# A nanobody against a Lysobacter PqqD family protein

## The starting interface

The starting design is a 112-residue nanobody (VHH) that sits against a largely helical surface of its target, a PqqD family protein from Lysobacter.

Target sequence: MNADDSVRKADGVRWRPVPQAECLMVFSPHSGRIHWLALDTWLLFELCDGRNVDAVARGYAELAGDKLGGGDARARAERGLASLLGSRLIEAAPA

Starting nanobody: EVQLVESGGGLVQAGGSLRLSCVASGIDLEMYLVAWYRQPPGNERDWVATILLGLTSYADSVKGRFTVSRDNAKNTLYLQMNSLEPEDTATYYCWDQSRRIWGQGTLVTVSS

Structure prediction before any mutation:
Amino acid sequence: MNADDSVRKADGVRWRPVPQAECLMVFSPHSGRIHWLALDTWLLFELCDGRNVDAVARGYAELAGDKLGGGDARARAERGLASLLGSRLIEAAPA
Amino acid sequence: EVQLVESGGGLVQAGGSLRLSCVASGIDLEMYLVAWYRQPPGNERDWVATILLGLTSYADSVKGRFTVSRDNAKNTLYLQMNSLEPEDTATYYCWDQSRRIWGQGTLVTVSS
Repeated sequence: MNADDSVRKADGVRWRPVPQAECLMVFSPHSGRIHWLALDTWLLFELCDGRNVDAVARGYAELAGDKLGGGDARARAERGLASLLGSRLIEAAPA
Repeated sequence: EVQLVESGGGLVQAGGSLRLSCVASGIDLEMYLVAWYRQPPGNERDWVATILLGLTSYADSVKGRFTVSRDNAKNTLYLQMNSLEPEDTATYYCWDQSRRIWGQGTLVTVSS
């Protein structure tokens, strides 16, 4: 996944917040499964709206600050995006 | 239709406090990522604070002085600003990330 690739929520994926559990419930027709996203992965999923990976990482770092863990926010964002892509909850396309 | 309306801005002396409100219609704020931004005169918009469910985060320049909170019954987001400094002078905006909607802004002026 390259910094210039665009990322968006995958076609047909539906989601519903579950506030009492502090998670997002996501159904994907591609996996045929329900996925549960914790707050930091939920934040990244929200940012996948067609912007490129670099912009997602910047938005994540800007909005989350240090609250979602220590260390390199960009690296955390990239790992979270890779997880979302691997679960087929988002799609990536070359620039 | 989704609308975000900020209020509570005004003129305040340095060291003072102010509480901003952002009232939403057309969405349930509890369920969406919402943030406060500010635009100082002649500058770009800067991130101030984020709330998503139990997650809150603050820009370093406001940590310890500003608190974001939410009243779900009133569908209203708050920004409590304490120990205000002249550098906090800006138009403050509410932002709904999911729908990419800005409010109209509310001006805060901090005099020395």

Every structure and binding effect described here is a computational prediction, not a measurement. Residues are numbered sequentially along each chain, not by an antibody scheme, and all replacements are in the binder.

The binder's CDR2 supplies a cluster of leucines. Leu52 rests on target Leu39 and Trp42, Leu53 covers the same residues plus target Pro19 and Glu22, and Leu55 meets target Leu39 and Leu68. Binder Thr50 hydrogen-bonds to the backbone of target Leu63, while framework Trp47 lies against target Glu62 and Leu63.

In CDR1, Met31 touches target Pro17 and Leu33 touches target Leu43. CDR3 is more polar: Gln97 leans on target Leu47, Ser98 hydrogen-bonds to target Glu46, and Arg100 forms a salt bridge with target Asp49, close to the like charge of target Arg51.

Each variant is made from, and compared with, the working design, meaning the best so far. At first, that is the starting nanobody.

## Contacts across the binding loops

Q: Is Leu52Ala/Arg100Lys predicted to weaken the interaction between binder and target?

A: Yes, the modelled interaction weakens, and the pair is not kept. The variant cannot be placed reliably on the target, so its contacts are unknown. Alanine lacks most of the side chain that met target Leu39 and Trp42. Lysine keeps the charge that paired with target Asp49 but lacks arginine's flat, hydrogen-bonding guanidinium group. Either replacement, or both, could be responsible.

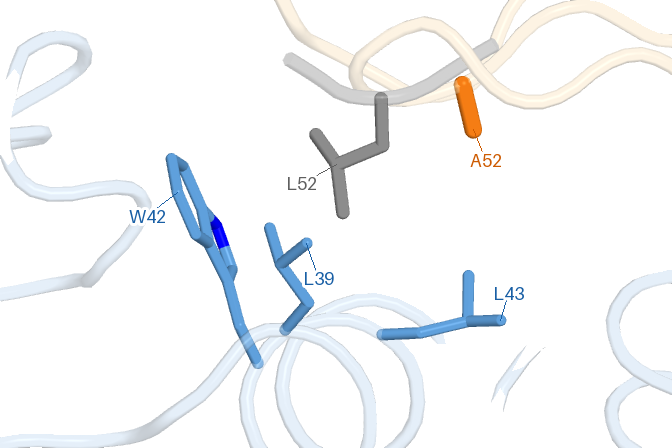
Leu52Ala is shown with the old side chain in gray, the new one in orange, and target Leu39, Trp42 and Leu43 in blue. Throughout, dashed lines are the polar contacts of just the one model drawn; a bond that most other predictions lack is treated as absent in the text.

Q: Up, down, or flat: predicted binding after Glu30Tyr?

A: Flat, so the working design stays as it is. Glutamate only grazes target Pro19, whereas tyrosine lies against it, and binder Gln97 gains a hydrogen bond to the backbone of target Glu46. Aromatic rings often pair well with proline, but here the added contacts bring no clear computed benefit.

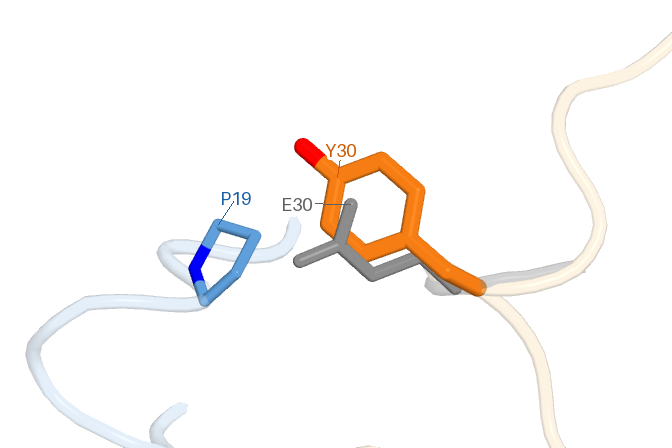
Glu30Tyr is shown beside target Pro19.

Q: How should the Arg100Asn variant rank against the working design in predicted binding?

A: Below it, and arginine stays. No dependable bound arrangement emerges. Asparagine is short and neutral, so it cannot reproduce the salt bridge to target Asp49. Removing a positive charge near target Arg51 might ease repulsion, but any such relief appears too small to compensate.

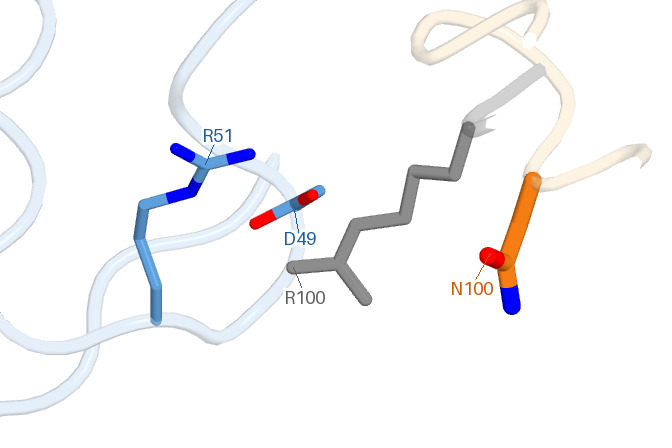
Arg100Asn is shown with target Asp49 and Arg51.

Q: Is the interaction with the target likely to be reinforced by Glu30Ile?

A: No, it is predicted to stay about as it is, and the replacement is not adopted. Glutamate brushed target Pro19, while isoleucine finds no lasting partner, and binder Gln97 loses its contact with target Leu47. Acidic, aromatic and aliphatic side chains fare alike at position 30, which suggests that it contributes little in this pose.

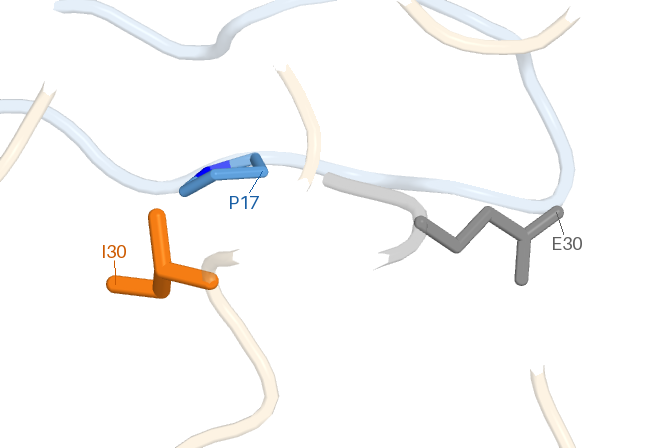
Glu30Ile is shown near target Pro17, with the old binder laid onto the new pose.

Q: If Leu33Pro were made, would binding to the target suffer?

A: Yes, binding is expected to suffer, so leucine is retained. The variant's position on the target is uncertain. Proline lacks the reach of the leucine that touched target Leu43, and it also restricts the backbone and removes an amide hydrogen. Lost contact and a distorted CDR1 are both plausible causes.

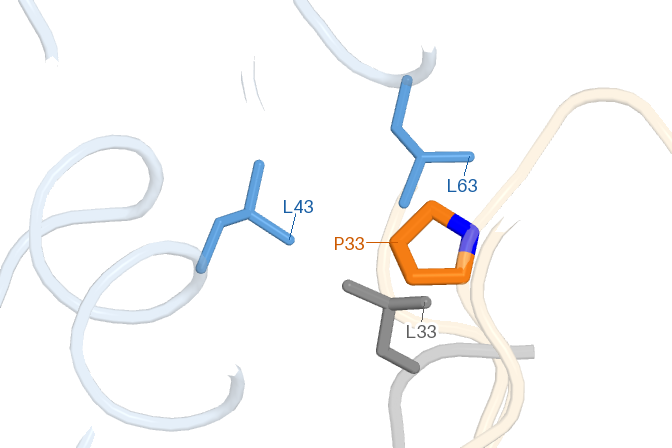
Leu33Pro is shown with target Leu43 and Leu63.

Q: Can Leu52Val be regarded as beneficial for engagement of the target?

A: No, it is predicted to be detrimental and is set aside. No trustworthy complex is available to inspect. Valine is still hydrophobic, but it is shorter than leucine and branches closer to the backbone. Since this replacement comes alone, it suggests that position 52 needs enough length to reach target Leu39 and Trp42.

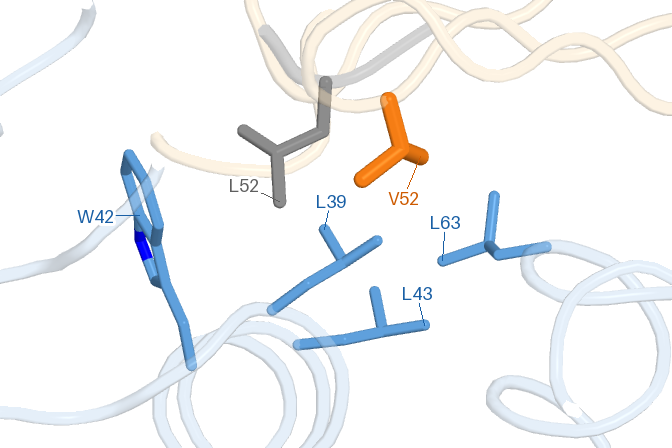
Leu52Val is shown among target Leu39, Trp42, Leu43 and Leu63.

Q: Does Arg100Ser weaken the modelled interaction between binder and target?

A: Yes, the computed interaction weakens, and serine is rejected. The variant has no well-defined docking position. Serine, like asparagine, is polar but offers target Asp49 neither a positive charge nor a long reach. Polarity alone seems insufficient at position 100.

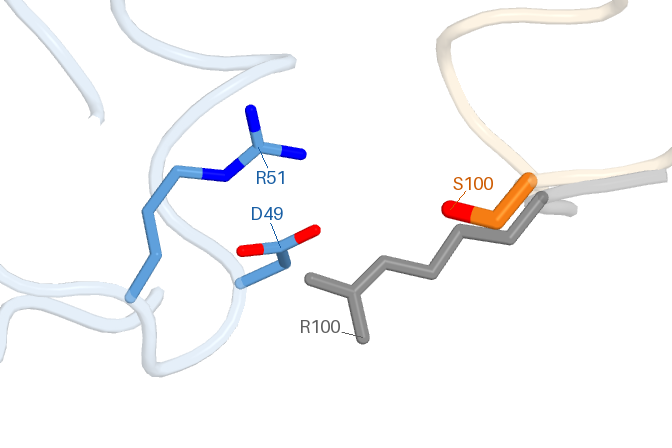
Arg100Ser is laid onto the earlier design's pose, beside target Asp49 and Arg51.

## Around target Trp42 and Pro17

Q: Up, down, or flat: predicted binding after Leu52Phe/Leu53Ala?

A: Up by a large margin, and this variant becomes the working design. Binder Phe52 keeps leucine's contacts with target Leu39 and Trp42 and extends to target Leu43. Binder Ala53 gives up a broad footprint and only skims target Leu39.

The binder also shifts. Its Met31 now meets target Pro19, Glu22 and Trp42, which its Leu53 used to cover. Binder Leu33 leaves target Leu43, and binder Trp47 parts from target Glu62 and Leu63. The aromatic ring may fill the hydrophobic surface better while its smaller neighbour makes room, but neither replacement is tested alone, so the credit belongs to the pair.

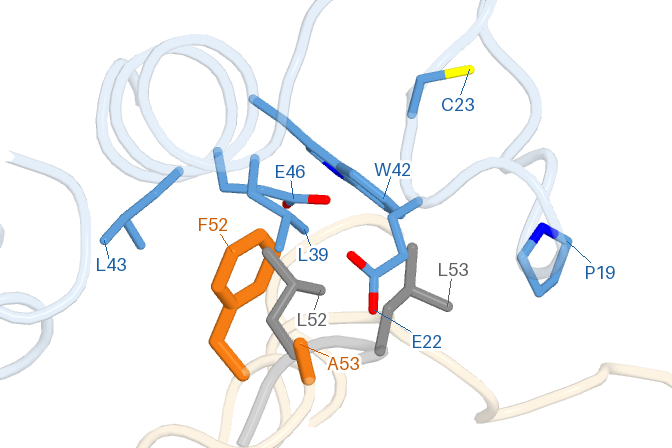
Leu52Phe/Leu53Ala is shown with target residues including Pro19, Glu22, Leu39, Trp42 and Leu43.

Q: How should Phe52Ser/Ser98Arg rank against the working design in computed binding?

A: Far below it, so neither replacement carries forward. The binder's placement becomes unreliable. A small, polar serine takes the place of the ring that covered target Leu39, Trp42 and Leu43. Arginine at 98 could in principle pair with target Glu46, the old serine's hydrogen-bond partner, but it needs much more room. Losing the ring is a plausible cause, though the two effects cannot be separated.

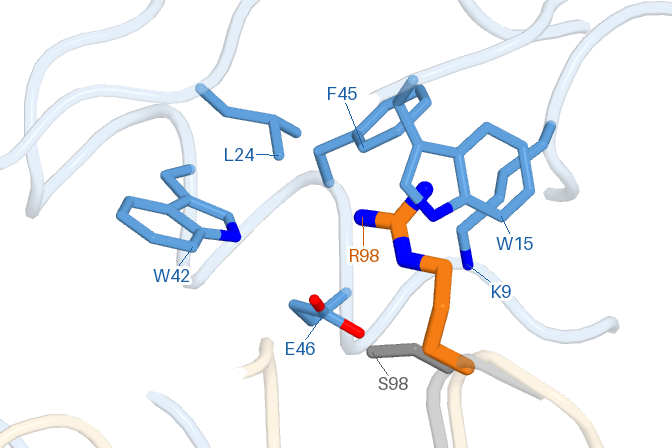
Ser98Arg is laid onto the earlier design's pose, with target residues including Trp15, Trp42, Phe45 and Glu46.

Q: Is the interaction with the target likely to be reinforced by Tyr32Arg?

A: Yes, it is predicted to be greatly reinforced, and Arg32 joins Phe52 and Ala53 in the working design. Tyrosine lay against target Pro17, which arginine scarcely reaches. The new contacts appear in CDR3. Binder Gln97 settles against target Glu46, binder Ser98 moves its hydrogen bond from target Glu46 to target Trp15, and binder Arg100 hydrogen-bonds to the backbone of target Asp49.

Arginine's own contacts do not explain the gain. It may let CDR3 seat differently, or its charge may suit a site with several acidic residues.

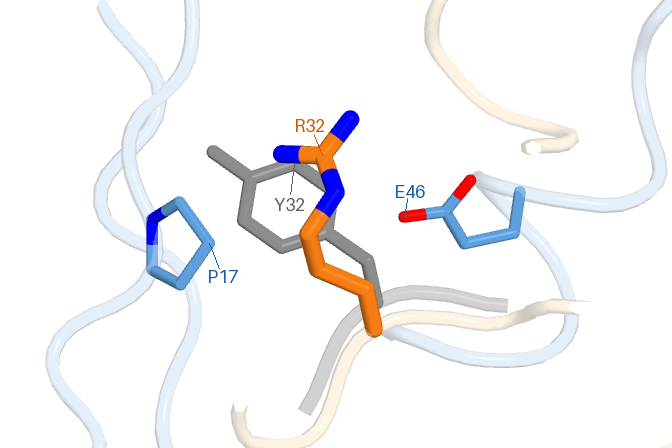
Tyr32Arg is shown with target Pro17 and Glu46.

Q: If Met31Leu/Phe52Val were made, would binding to the target suffer?

A: Yes, predicted binding would suffer badly, and the pair is dropped. In the working design, Met31 lies against target Pro19, Glu22 and Trp42, and Phe52 spans target Leu39, Trp42, Leu43 and now Leu63. The variant yields no credible pose. Valine already fared poorly at 52 and is probably too short for this surface. Branched leucine may also fit less well than flexible methionine, but that is not tested separately.

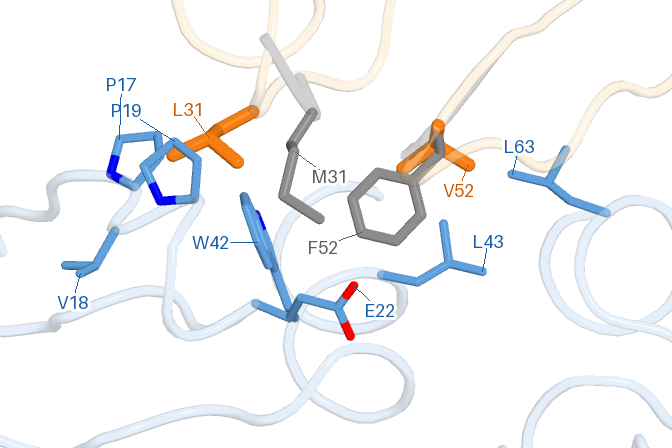
Met31Leu/Phe52Val is laid onto the earlier design's pose, with target residues including Pro19, Glu22, Trp42, Leu43 and Leu63.

## Around target Leu63

Q: Can Leu55Glu/Ser57Ala be regarded as beneficial for engagement of the target?

A: No, it is computed to be strongly detrimental and is not kept. Before the change, binder Leu55 nestles against target Leu63, Lys67 and Leu68, and binder Ser57 against target Glu62 and Leu63. Afterwards, the binding geometry is unresolved. Glutamate might be attracted to target Lys67, but placing a charge beside leucines is probably costly. Alanine's share in the loss is unknown.

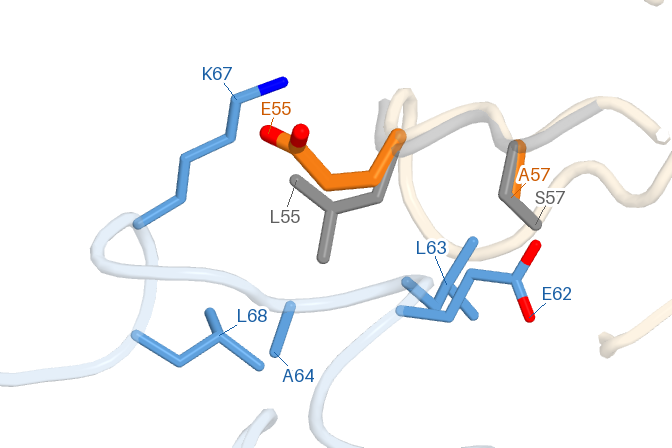
Leu55Glu/Ser57Ala is laid onto the earlier design's pose, beside target Glu62, Leu63, Ala64, Lys67 and Leu68.

Q: Is Leu33Val/Phe52Val expected to weaken the interaction between binder and target?

A: Yes, the predicted weakening is large, and the working design stands. Both side chains shrink: binder Leu33, which now contacts target Glu46, and binder Phe52, which links the target's Trp42 region to its Leu63. With no reliable complex, the new contacts cannot be read. The result fits a need for bulk at 52 but does not show whether valine at 33 would be tolerated alone.

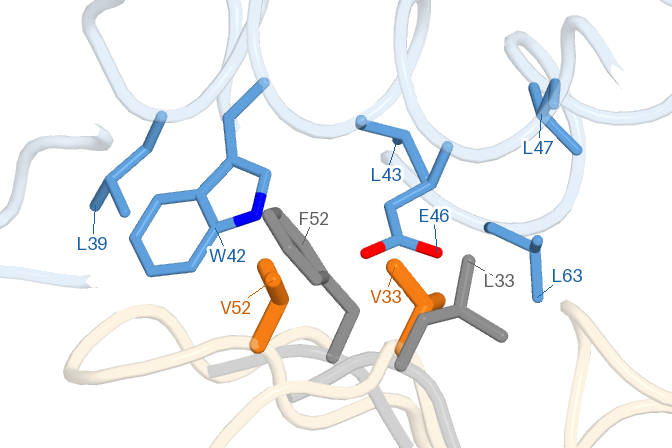
Leu33Val/Phe52Val is shown with target Leu39, Trp42, Leu43, Glu46, Leu47 and Leu63.

Q: Up, down, or flat: modelled binding after Leu55Val?

A: Sharply down, so leucine remains. This seemingly conservative replacement leaves the binder without a convincing placement. Valine presumably falls short of target Leu63, Lys67 and Leu68. Taken with the glutamate variant, this suggests that position 55 needs both reach and a nonpolar tip.

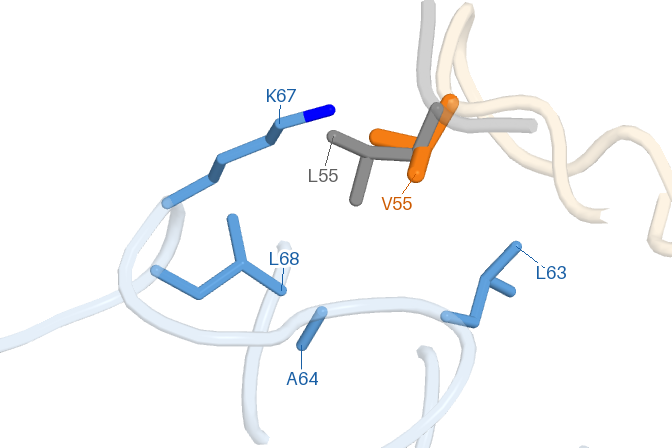
Leu55Val is laid onto the earlier design's pose, beside target Leu63, Ala64, Lys67 and Leu68.

Q: How should Ala53Arg/Ser57Ala rank against the working design in predicted binding?

A: Far below it, and the pair is discarded. Binder Arg53 lies on target Leu39 and Trp42, where alanine hardly made contact, and binder Ala57 keeps serine's contacts with target Glu62 and Leu63. Elsewhere, binder Met31 trades target Glu22 for Pro17, and binder Glu30 leaves target Pro19. Binder Ser98 loses its hydrogen bond to target Trp15, while binder Gln97 gains one to target Arg51.

A bulky, charged residue on a hydrophobic patch may disturb its neighbours. However, Ser57Ala occurs in both this variant and the one with Leu55Glu, so the missing hydroxyl could matter too.

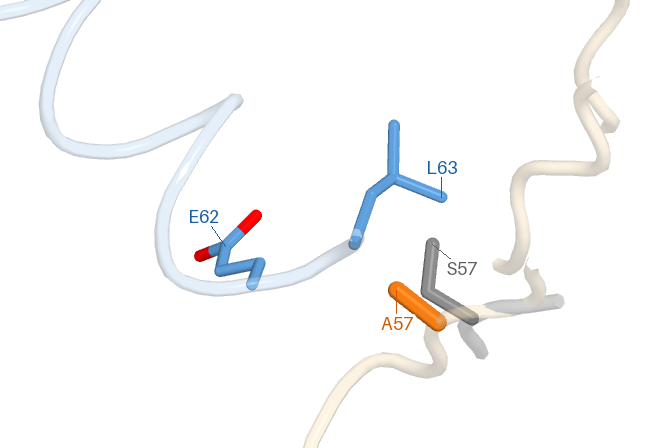
Ser57Ala is shown with target Glu62 and Leu63.

Q: Is the interaction with the target likely to be reinforced by Tyr58Arg?

A: No, it is predicted to remain much the same, and tyrosine stays. Tyrosine has no consistent contact with the target, and arginine only just reaches target Glu62. Binder Ser98 touches target Trp15 but loses its hydrogen bond there. Opposite charges that meet so lightly, probably exposed to water, seem to add little.

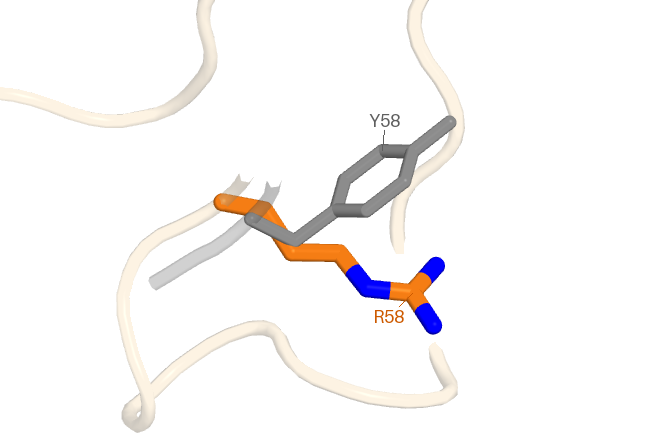
Tyr58Arg is shown with no target residue close enough to be drawn.

## The interface as a whole

The best design overall carries Tyr32Arg/Leu52Phe/Leu53Ala. It is predicted to bind far better than the starting nanobody, and its interface is modelled with confidence.

Final nanobody: EVQLVESGGGLVQAGGSLRLSCVASGIDLEMRLVAWYRQPPGNERDWVATIFAGLTSYADSVKGRFTVSRDNAKNTLYLQMNSLEPEDTATYYCWDQSRRIWGQGTLVTVSS

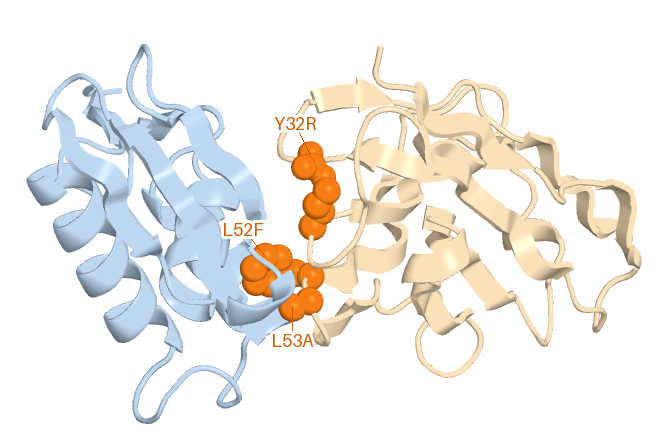
The final complex is shown with the target in pale blue, the binder in pale orange, and the side chains that differ from the start as orange spheres.

The predictions favor a hydrophobic centre on target Leu39, Trp42, Leu43 and Leu63, supplied by binder Phe52 with a small Ala53 beside it. They also favor leucine's reach at binder position 55, against target Leu63, Lys67 and Leu68. Binder Met31 covers target Pro19, Glu22 and Trp42, while binder Trp47, Thr50 and Ser57 line the target's Glu62 and Leu63 patch.

On the polar side, they favor arginine at binder position 32, apparently for an indirect effect, and at 100, which hydrogen-bonds to the backbone of target Asp49. Binder Gln97 adds hydrogen bonds to target Asp49 and the Glu46 backbone, and binder Ser98 to target Trp15.

In the binder, the predictions argue against shortening 52 or 55, proline at 33, and short neutral residues at 100. Arginine at 53 or 98, glutamate at 55 and alanine at 57 are suspect, though each appears only in paired replacements. Positions 30 and 58 tolerate the replacements tried, with no clear predicted gain.